An aspartate on the short loop between a strand and a helix sits at the centre of this site on pyrroloquinoline quinone biosynthesis protein D from Hyphomicrobiales. A largely nonpolar helical groove lies to one side of it and a strand edge to the other. The binder is a nanobody. All structures and outcomes here are a model's predictions, plausible but untested by experiment.

Target: METSAKPRLPRGVKLRHDDVRQRWTLLAPERIFEVDGTAAAVLQLCDGERDLGRIVAELAARYNAPPAMIEKDVVAMLGDLEAKRVLDL

Starting nanobody: DVQLVESGGGLVNPGGSLRLSCAASGRTFSTYTMGWFRQAPGKEREFVVAIDWSGNIQDAVSLEGRFTISRDNAKNTVYLQINSLRPEDTAVYYCASVFFRPRVGSKTEDDFDYWGQGTLVTVSS

Modelled complex:
Amino acid sequence: METSAKPRLPRGVKLRHDDVRQRWTLLAPERIFEVDGTAAAVLQLCDGERDLGRIVAELAARYNAPPAMIEKDVVAMLGDLEAKRVLDL
Amino acid sequence: DVQLVESGGGLVNPGGSLRLSCAASGRTFSTYTMGWFRQAPGKEREFVVAIDWSGNIQDAVSLEGRFTISRDNAKNTVYLQINSLRPEDTAVYYCASVFFRPRVGSKTEDDFDYWGQGTLVTVSS
């Protein structure tokens, strides 16, 4: 993944919080994915404006950790979602 | 460097309730995701419920809300409240933890790095 990439949710894909069940879901055409709260935190920063470096830096600050401890897991999740065609890089 | 010790297991009657505890030692309890798994005899270890450091909870929907997780950061302890116990809830219950592991889909044991030794819950038949 290029560090200059600006991840975003494609048209028709939305991140939602189910207030009744206290769960996060990623809704796509004819597909629904359950996501955990940490994955939701990553996806909320995937706005098409933030590049990978900025996303990692903001999460590292939020989780009080070095960016290096955050970056590998962010890249892995974003790559998995791109392969599933529910995230644009 | 993270150690987890479960307690509170035992023999209970169907319909009863039980609270399990998991004492964490080492750094990082308040910043880690904590979870519970269980393993019935002859079955794979299965996800029960998890709570992240911000309080977001993910549970196994098939368990119908009978399993409730909470954490007490002052005591470095996570709890599992099990209500309306059934014979099929008989299992070894494991506490688990991991730092920052965003997950899409159901949680599996590969999503967690640290494990306790387990505590046995037996529901009489």

Numbering is sequential along each chain, not by an antibody scheme. The nanobody makes contact through CDR2 (positions 52–59 here) and CDR3 (99–107). All swaps are in the nanobody, and each mutant is compared with the parent, the best design so far, which changes only where stated.

## Mutant 1

Trp53→Tyr/Phe100→His/Gly105→Ser is predicted to bind much more weakly, with no reliable pose. In the parent, Trp53 rests on target Arg62 and Tyr63, Phe100 fills the groove among target Thr38, Tyr63, Ile70, Asp73 and Val74, and Gly105 hydrogen-bonds to the backbone of target Glu34. Polar histidine may suit the groove poorly, though any of the swaps could contribute.

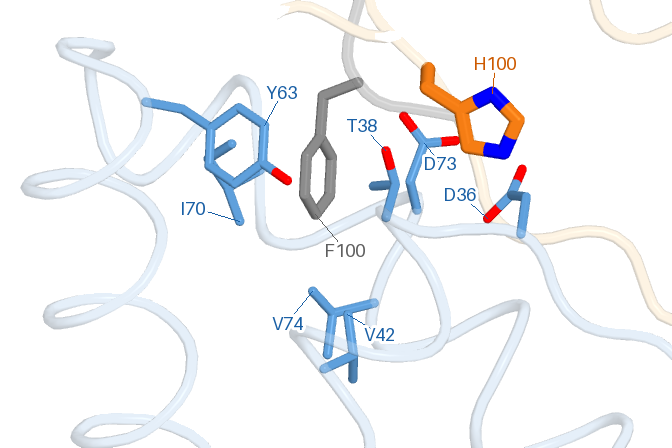
Phe100→His, overlaid on the parent's pose near target Thr38, Tyr63 and Ile70, with the old side chain gray, the new one orange and target residues blue. These views use one predicted model apiece and draw its polar contacts as dashes; the text goes by what most predictions agree on, which may be fewer bonds.

## Mutant 2

Asp59→Tyr/Arg101→Pro is expected to hurt badly. Asp59 forms a salt bridge with target Arg23, and Arg101 with target Asp73. Tyr59 only grazes target Glu34, and Pro101 touches Asp73 without a charge to offer. Losing these ion pairs probably explains the drop.

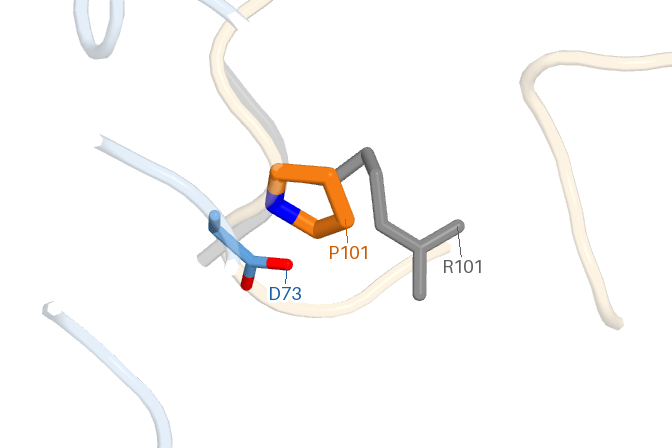
Arg101→Pro beside target Asp73.

## Mutant 3

With Phe99→Asp/Arg103→Leu, predicted binding is far weaker. Phe99 covers target Tyr63, Ala65, Met69 and Ile70, whereas Asp99 reaches only Met69, and neighbouring Phe100 loses contact with target Asp73. Leu103 preserves the backbone hydrogen bonds to target Asp36, so the charge placed on a nonpolar patch is the likelier cause.

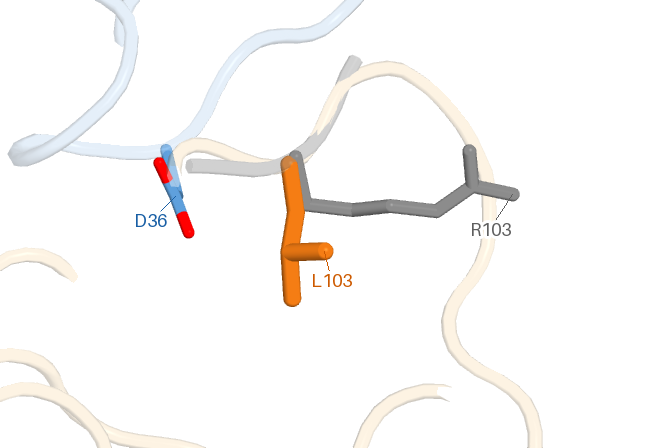
Arg103→Leu beside target Asp36.

## Mutant 4

Asp52→Arg/Phe100→Val/Arg103→Glu is expected to hurt severely, and the model finds no convincing complex. Bulky arginine replaces a residue that skims target Gly37 and Thr38, valine is probably too short for the groove, and glutamate brings a like charge toward target Asp36.

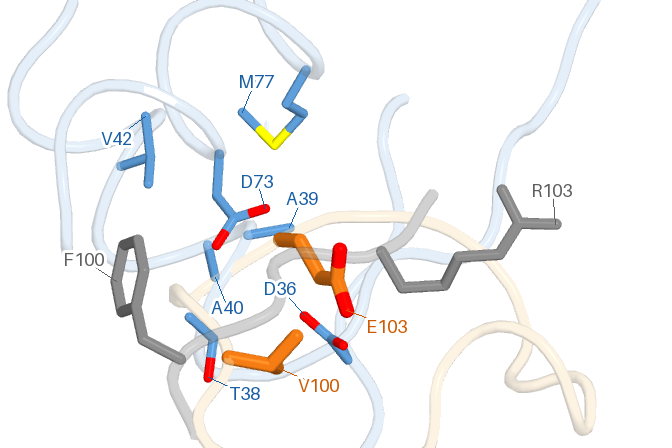
Phe100→Val and Arg103→Glu, overlaid on the parent's pose near target Asp36, Thr38 and Asp73.

## Mutant 5

Gln58→His/Phe100→Leu/Arg103→Lys is predicted to bind more weakly. His58 still lies against target Glu34, and Lys103 keeps the backbone bonds to target Asp36. Leu100 retains target Tyr63 and Ile70 but gives up Thr38, Asp73 and Val74, suggesting that hydrophobicity cannot replace the ring's reach. The nanobody's Asp59 also comes close to the like charge of Glu34.

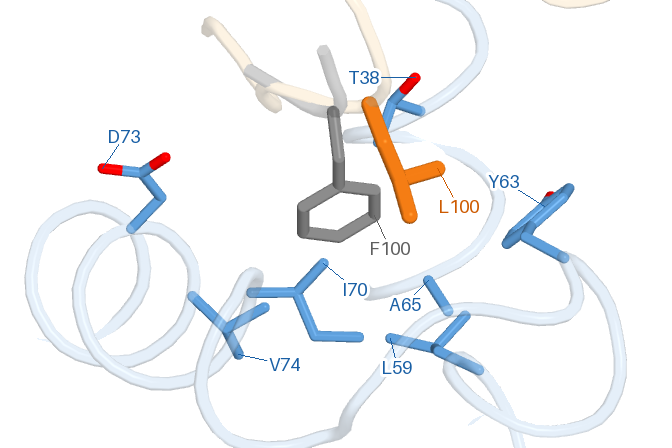
Phe100→Leu among target Thr38, Tyr63, Ile70 and Val74.

## Mutant 6

For Asn56→Thr/Arg101→Tyr/Pro102→Val, the prediction is much weaker binding and no dependable pose. The parent's Asn56 touches target Gly37, and Pro102 nestles among target Thr38, Ala39, Val42, Asp73 and Met77. Replacing proline may loosen the loop just as Tyr101 removes the salt bridge to Asp73.

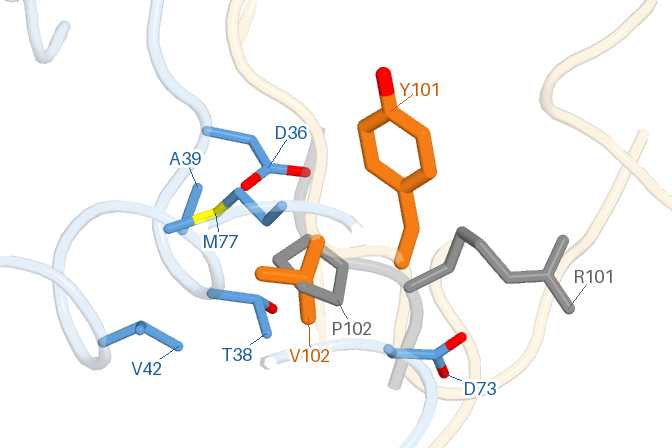
Pro102→Val and Arg101→Tyr near target Val42, Asp73 and Met77.

## Mutant 7

Phe99→Leu/Phe100→Lys is expected to hurt greatly, leaving the pose uncertain. Both rings that cover target Tyr63 and Ile70 are removed. Lysine would carry a charge into the groove, where shedding its water is likely to be costly.

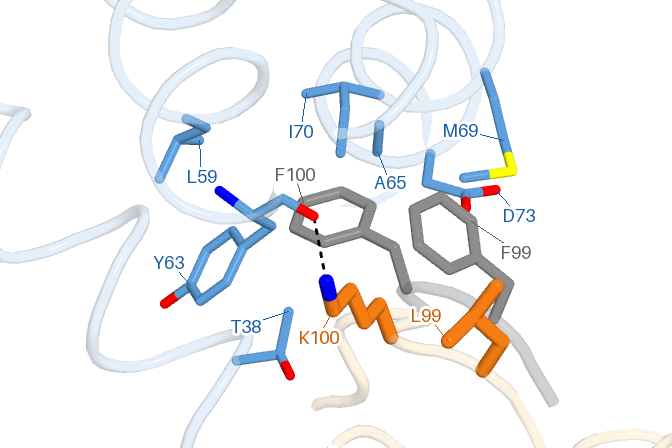
Phe100→Lys and Phe99→Leu near target Tyr63, Met69 and Ile70.

## Mutant 8

Trp53→Lys/Pro102→Gln is predicted to bind far more weakly and does not dock reliably. Lysine puts a positive charge where tryptophan lay against target Arg62. Glutamine is long and polar, a doubtful fit for proline's hollow by target Val42 and Met77.

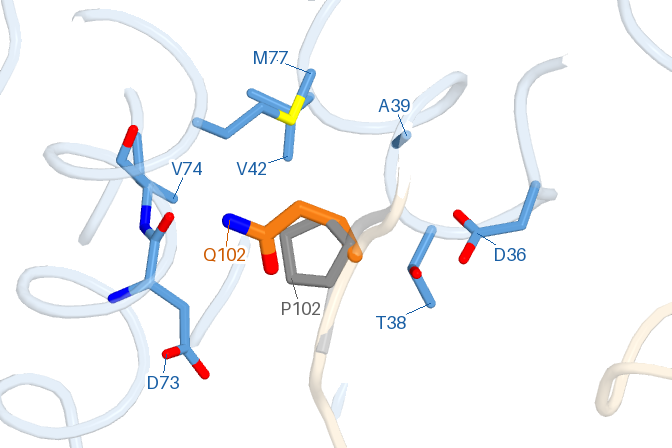
Pro102→Gln near target Ala39, Val42 and Met77.

## Mutant 9

Phe99→Leu/Lys107→Phe is predicted to bind more tightly, and becomes the parent. Leu99 keeps only target Met69 from the ring's patch, and Phe107 lies against target Asp36 in place of a salt bridge. CDR2 also loses packing against target Glu34, Gly37 and Arg62. These contacts do not explain the gain. Because Leu99 is tolerated here, Lys100 is the likelier problem in mutant 7.

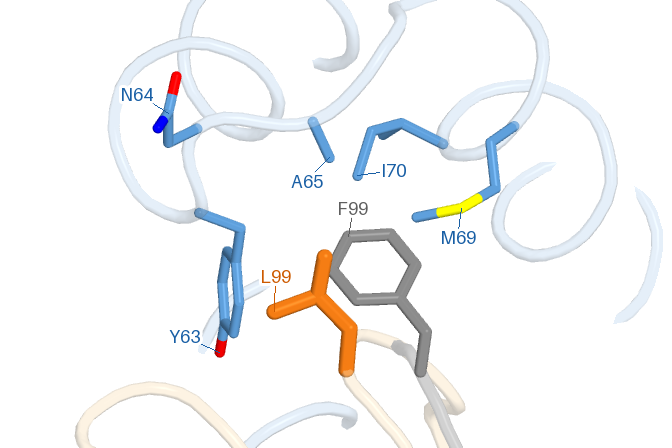
Phe99→Leu near target Tyr63, Ala65, Met69 and Ile70.

## Mutant 10

Asp59→Glu/Phe100→Leu/Arg101→Ile is expected to hurt badly, with no trustworthy pose. Glutamate keeps the charge that pairs with target Arg23 but lengthens its reach. Leucine replaces a ring that now also touches target Leu59, and isoleucine cannot form the salt bridge to target Asp73.

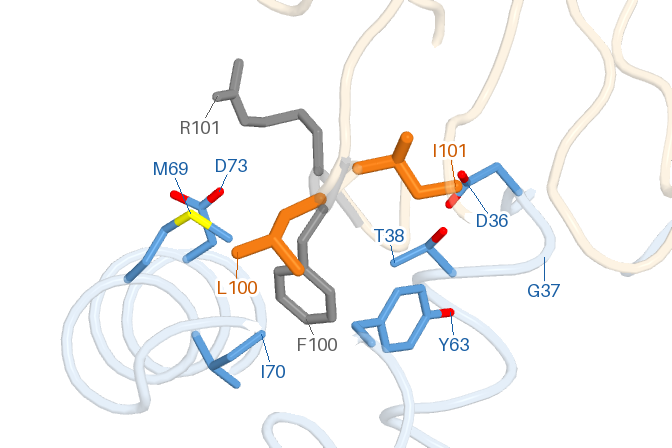
Phe100→Leu and Arg101→Ile, overlaid on the parent's pose near target Tyr63, Ile70 and Asp73.

## Mutant 11

Arg101→Tyr/Gly105→Tyr makes predicted binding much weaker, and the complex is poorly defined. The ion pair with target Asp73 is again removed. Gly105 bonds backbone to backbone with target Glu34, an approach that may leave little room for any side chain.

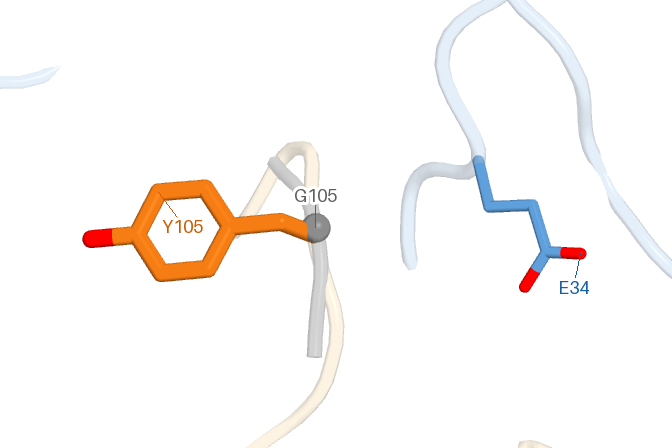
Gly105→Tyr beside target Glu34.

## Mutant 12

Pro102→Leu/Arg103→His is predicted to bind far more weakly, without a settled pose. Leucine is nonpolar but bulkier and more flexible than proline. It may crowd the hollow by target Val42 and Met77 and disturb the adjacent backbone bonds from position 103 to target Asp36.

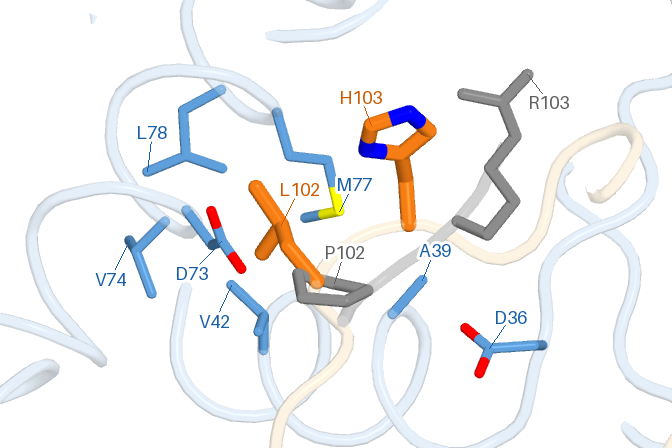
Pro102→Leu and Arg103→His, overlaid on the parent's pose near target Asp36, Val42 and Met77.

## Mutant 13

Arg101→Ser/Pro102→Arg is expected to hurt severely, and no credible pose emerges. Moving arginine along by a position does not appear to rescue the pairing with target Asp73, perhaps because the long, charged chain now occupies proline's compact hollow.

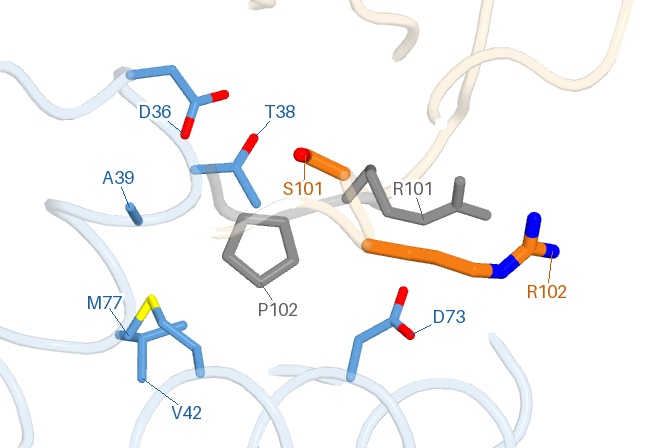
Pro102→Arg and Arg101→Ser, overlaid on the parent's pose near target Val42, Asp73 and Met77.

## Mutant 14

With Gln58→Arg/Leu99→Pro/Arg103→Lys, the nanobody is predicted to bind much more weakly. Arg58 gains a salt bridge to target Glu34 and packs along Val35 and Asp36, while Lys103 keeps its backbone bonds. Pro99, however, only brushes target Tyr63 and Met69. The contacts hardly account for so large a loss, though proline may distort the approach to Phe100.

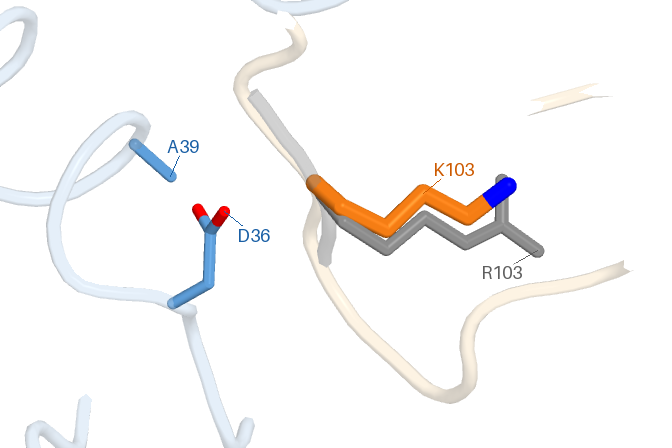
Arg103→Lys beside target Asp36 and Ala39.

## Mutant 15

Asp52→Ser/Asn56→Ser/Gln58→Asn is expected to help, and all three swaps are carried forward. Asp52 hydrogen-bonds to the backbone of target Gly37 but sits near the like charge of target Asp36. Ser52 rests on Gly37 without that repulsion. Ser56 gives up hydrogen bonds to target His17 and Trp24, Asn58 settles against Asp36, and Trp53 regains target Arg62. Charge relief is a plausible cause, although no swap is tested alone.

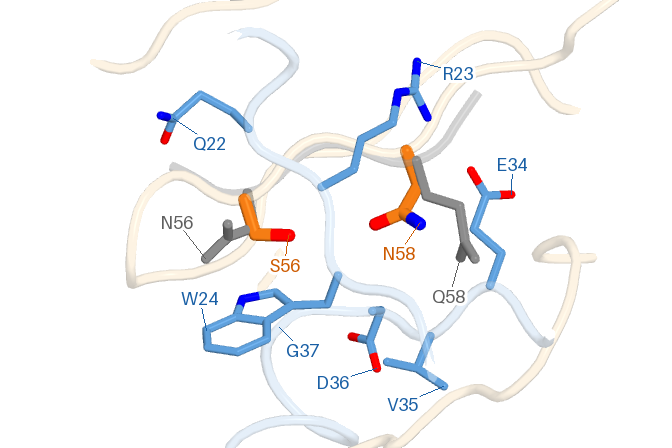
Asn56→Ser and Gln58→Asn near target Trp24, Glu34, Asp36 and Gly37.

## Mutant 16

Tighter binding is predicted for Ser54→Asp/Arg103→Lys/Ser106→Pro, which becomes the parent. Ser54 makes no stable contact, whereas Asp54 hydrogen-bonds to target Trp24. Ser52 and Trp53 also gain hydrogen bonds to the backbone of target Gly37. Lys103 reproduces arginine's contacts with target Asp36, and position 106 still has no stable partner. The gain may come from a better-anchored CDR2, a stiffer CDR3 or both.

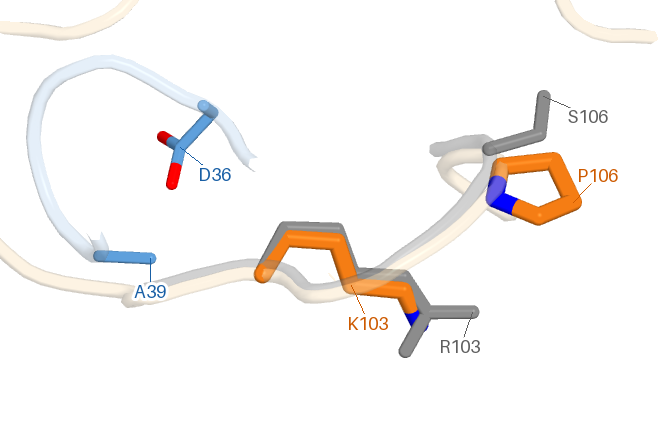
Arg103→Lys and Ser106→Pro, with target Asp36 and Ala39.

## Mutant 17

Ser52→Val/Pro102→Ser is expected to hurt. Val52 packs against target Asp36 and Gly37 but loses the hydrogen bond to Gly37, as does Trp53. Ser102 gains hydrogen bonds to target Asp73, yet both it and Phe100 lose target Val42. Serine's small size may preserve the pose, but its new bonds apparently do not offset the losses.

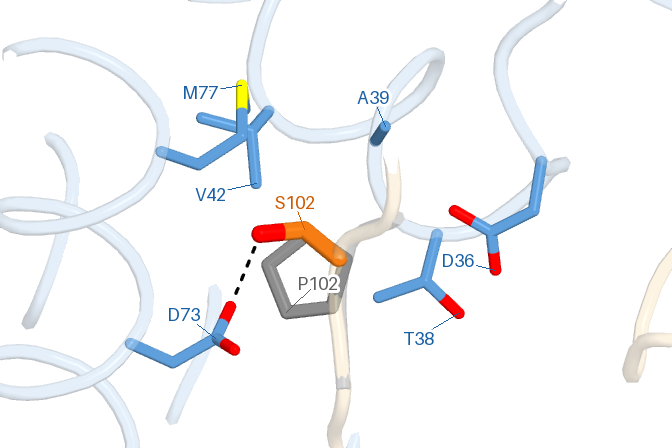
Pro102→Ser among target Thr38, Val42, Asp73 and Met77.

## Mutant 18

Lys103→Ile/Phe107→His leaves predicted binding about the same, and the parent is kept. Ile103 holds the same backbone bonds and packing with target Asp36, while His107 touches it more lightly than phenylalanine does. Position 103 thus seems to act mainly through its backbone, with no need for a positive charge.

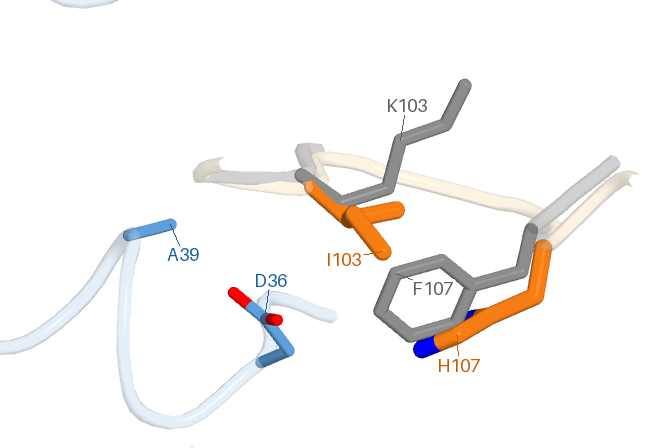
Lys103→Ile and Phe107→His near target Asp36 and Ala39.

## What the target wants from a binder

The best design is mutant 16, which also carries the swaps of mutants 9 and 15. It has a confidently modelled interface and is predicted to bind much more tightly than the starting nanobody.

Final nanobody: DVQLVESGGGLVNPGGSLRLSCAASGRTFSTYTMGWFRQAPGKEREFVVAISWDGSINDAVSLEGRFTISRDNAKNTVYLQINSLRPEDTAVYYCASVLFRPKVGPFTEDDFDYWGQGTLVTVSS

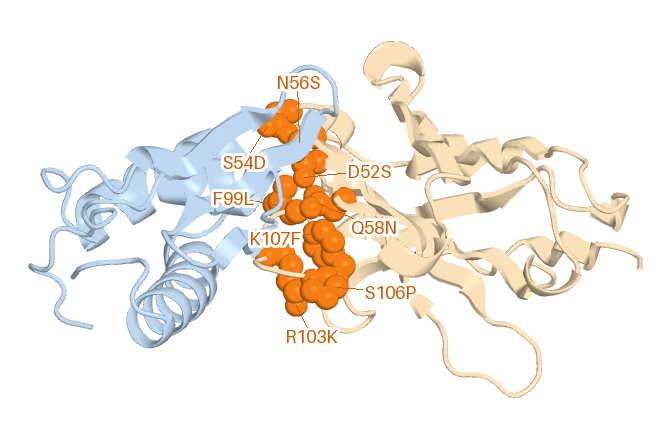
The final complex, with the target pale blue, the nanobody pale orange and the side chains that differ from the start shown as orange spheres.

Every mutant combines swaps, so preferences at single positions are inferences. In CDR3, the predictions favor a large, nonpolar ring at 100 for the groove by target Tyr63 and Ile70, arginine at 101 to pair with target Asp73, and compact proline at 102 against target Val42 and Met77. Val104, never varied, covers target Phe33, Val35, Met77 and Leu81. Position 103 and Gly105 bond through their backbones to target Asp36 and Glu34. Arginine, lysine and isoleucine all appear acceptable at 103, as do leucine at 99 and phenylalanine or histidine at 107.

In CDR2, the predictions favor small, neutral, polar residues at 52, 56 and 58 along the target's Val35–Gly37 stretch. They also favor tryptophan at 53 against target Tyr63, aspartate at 54 for target Trp24, and aspartate at 59 for target Arg23.

The changes to avoid, by these predictions, are smaller or polar residues at 100, loss of the charge at 101, bulk at 102, a side chain at 105, aspartate or proline at 99, and acidic groups close to target Asp36.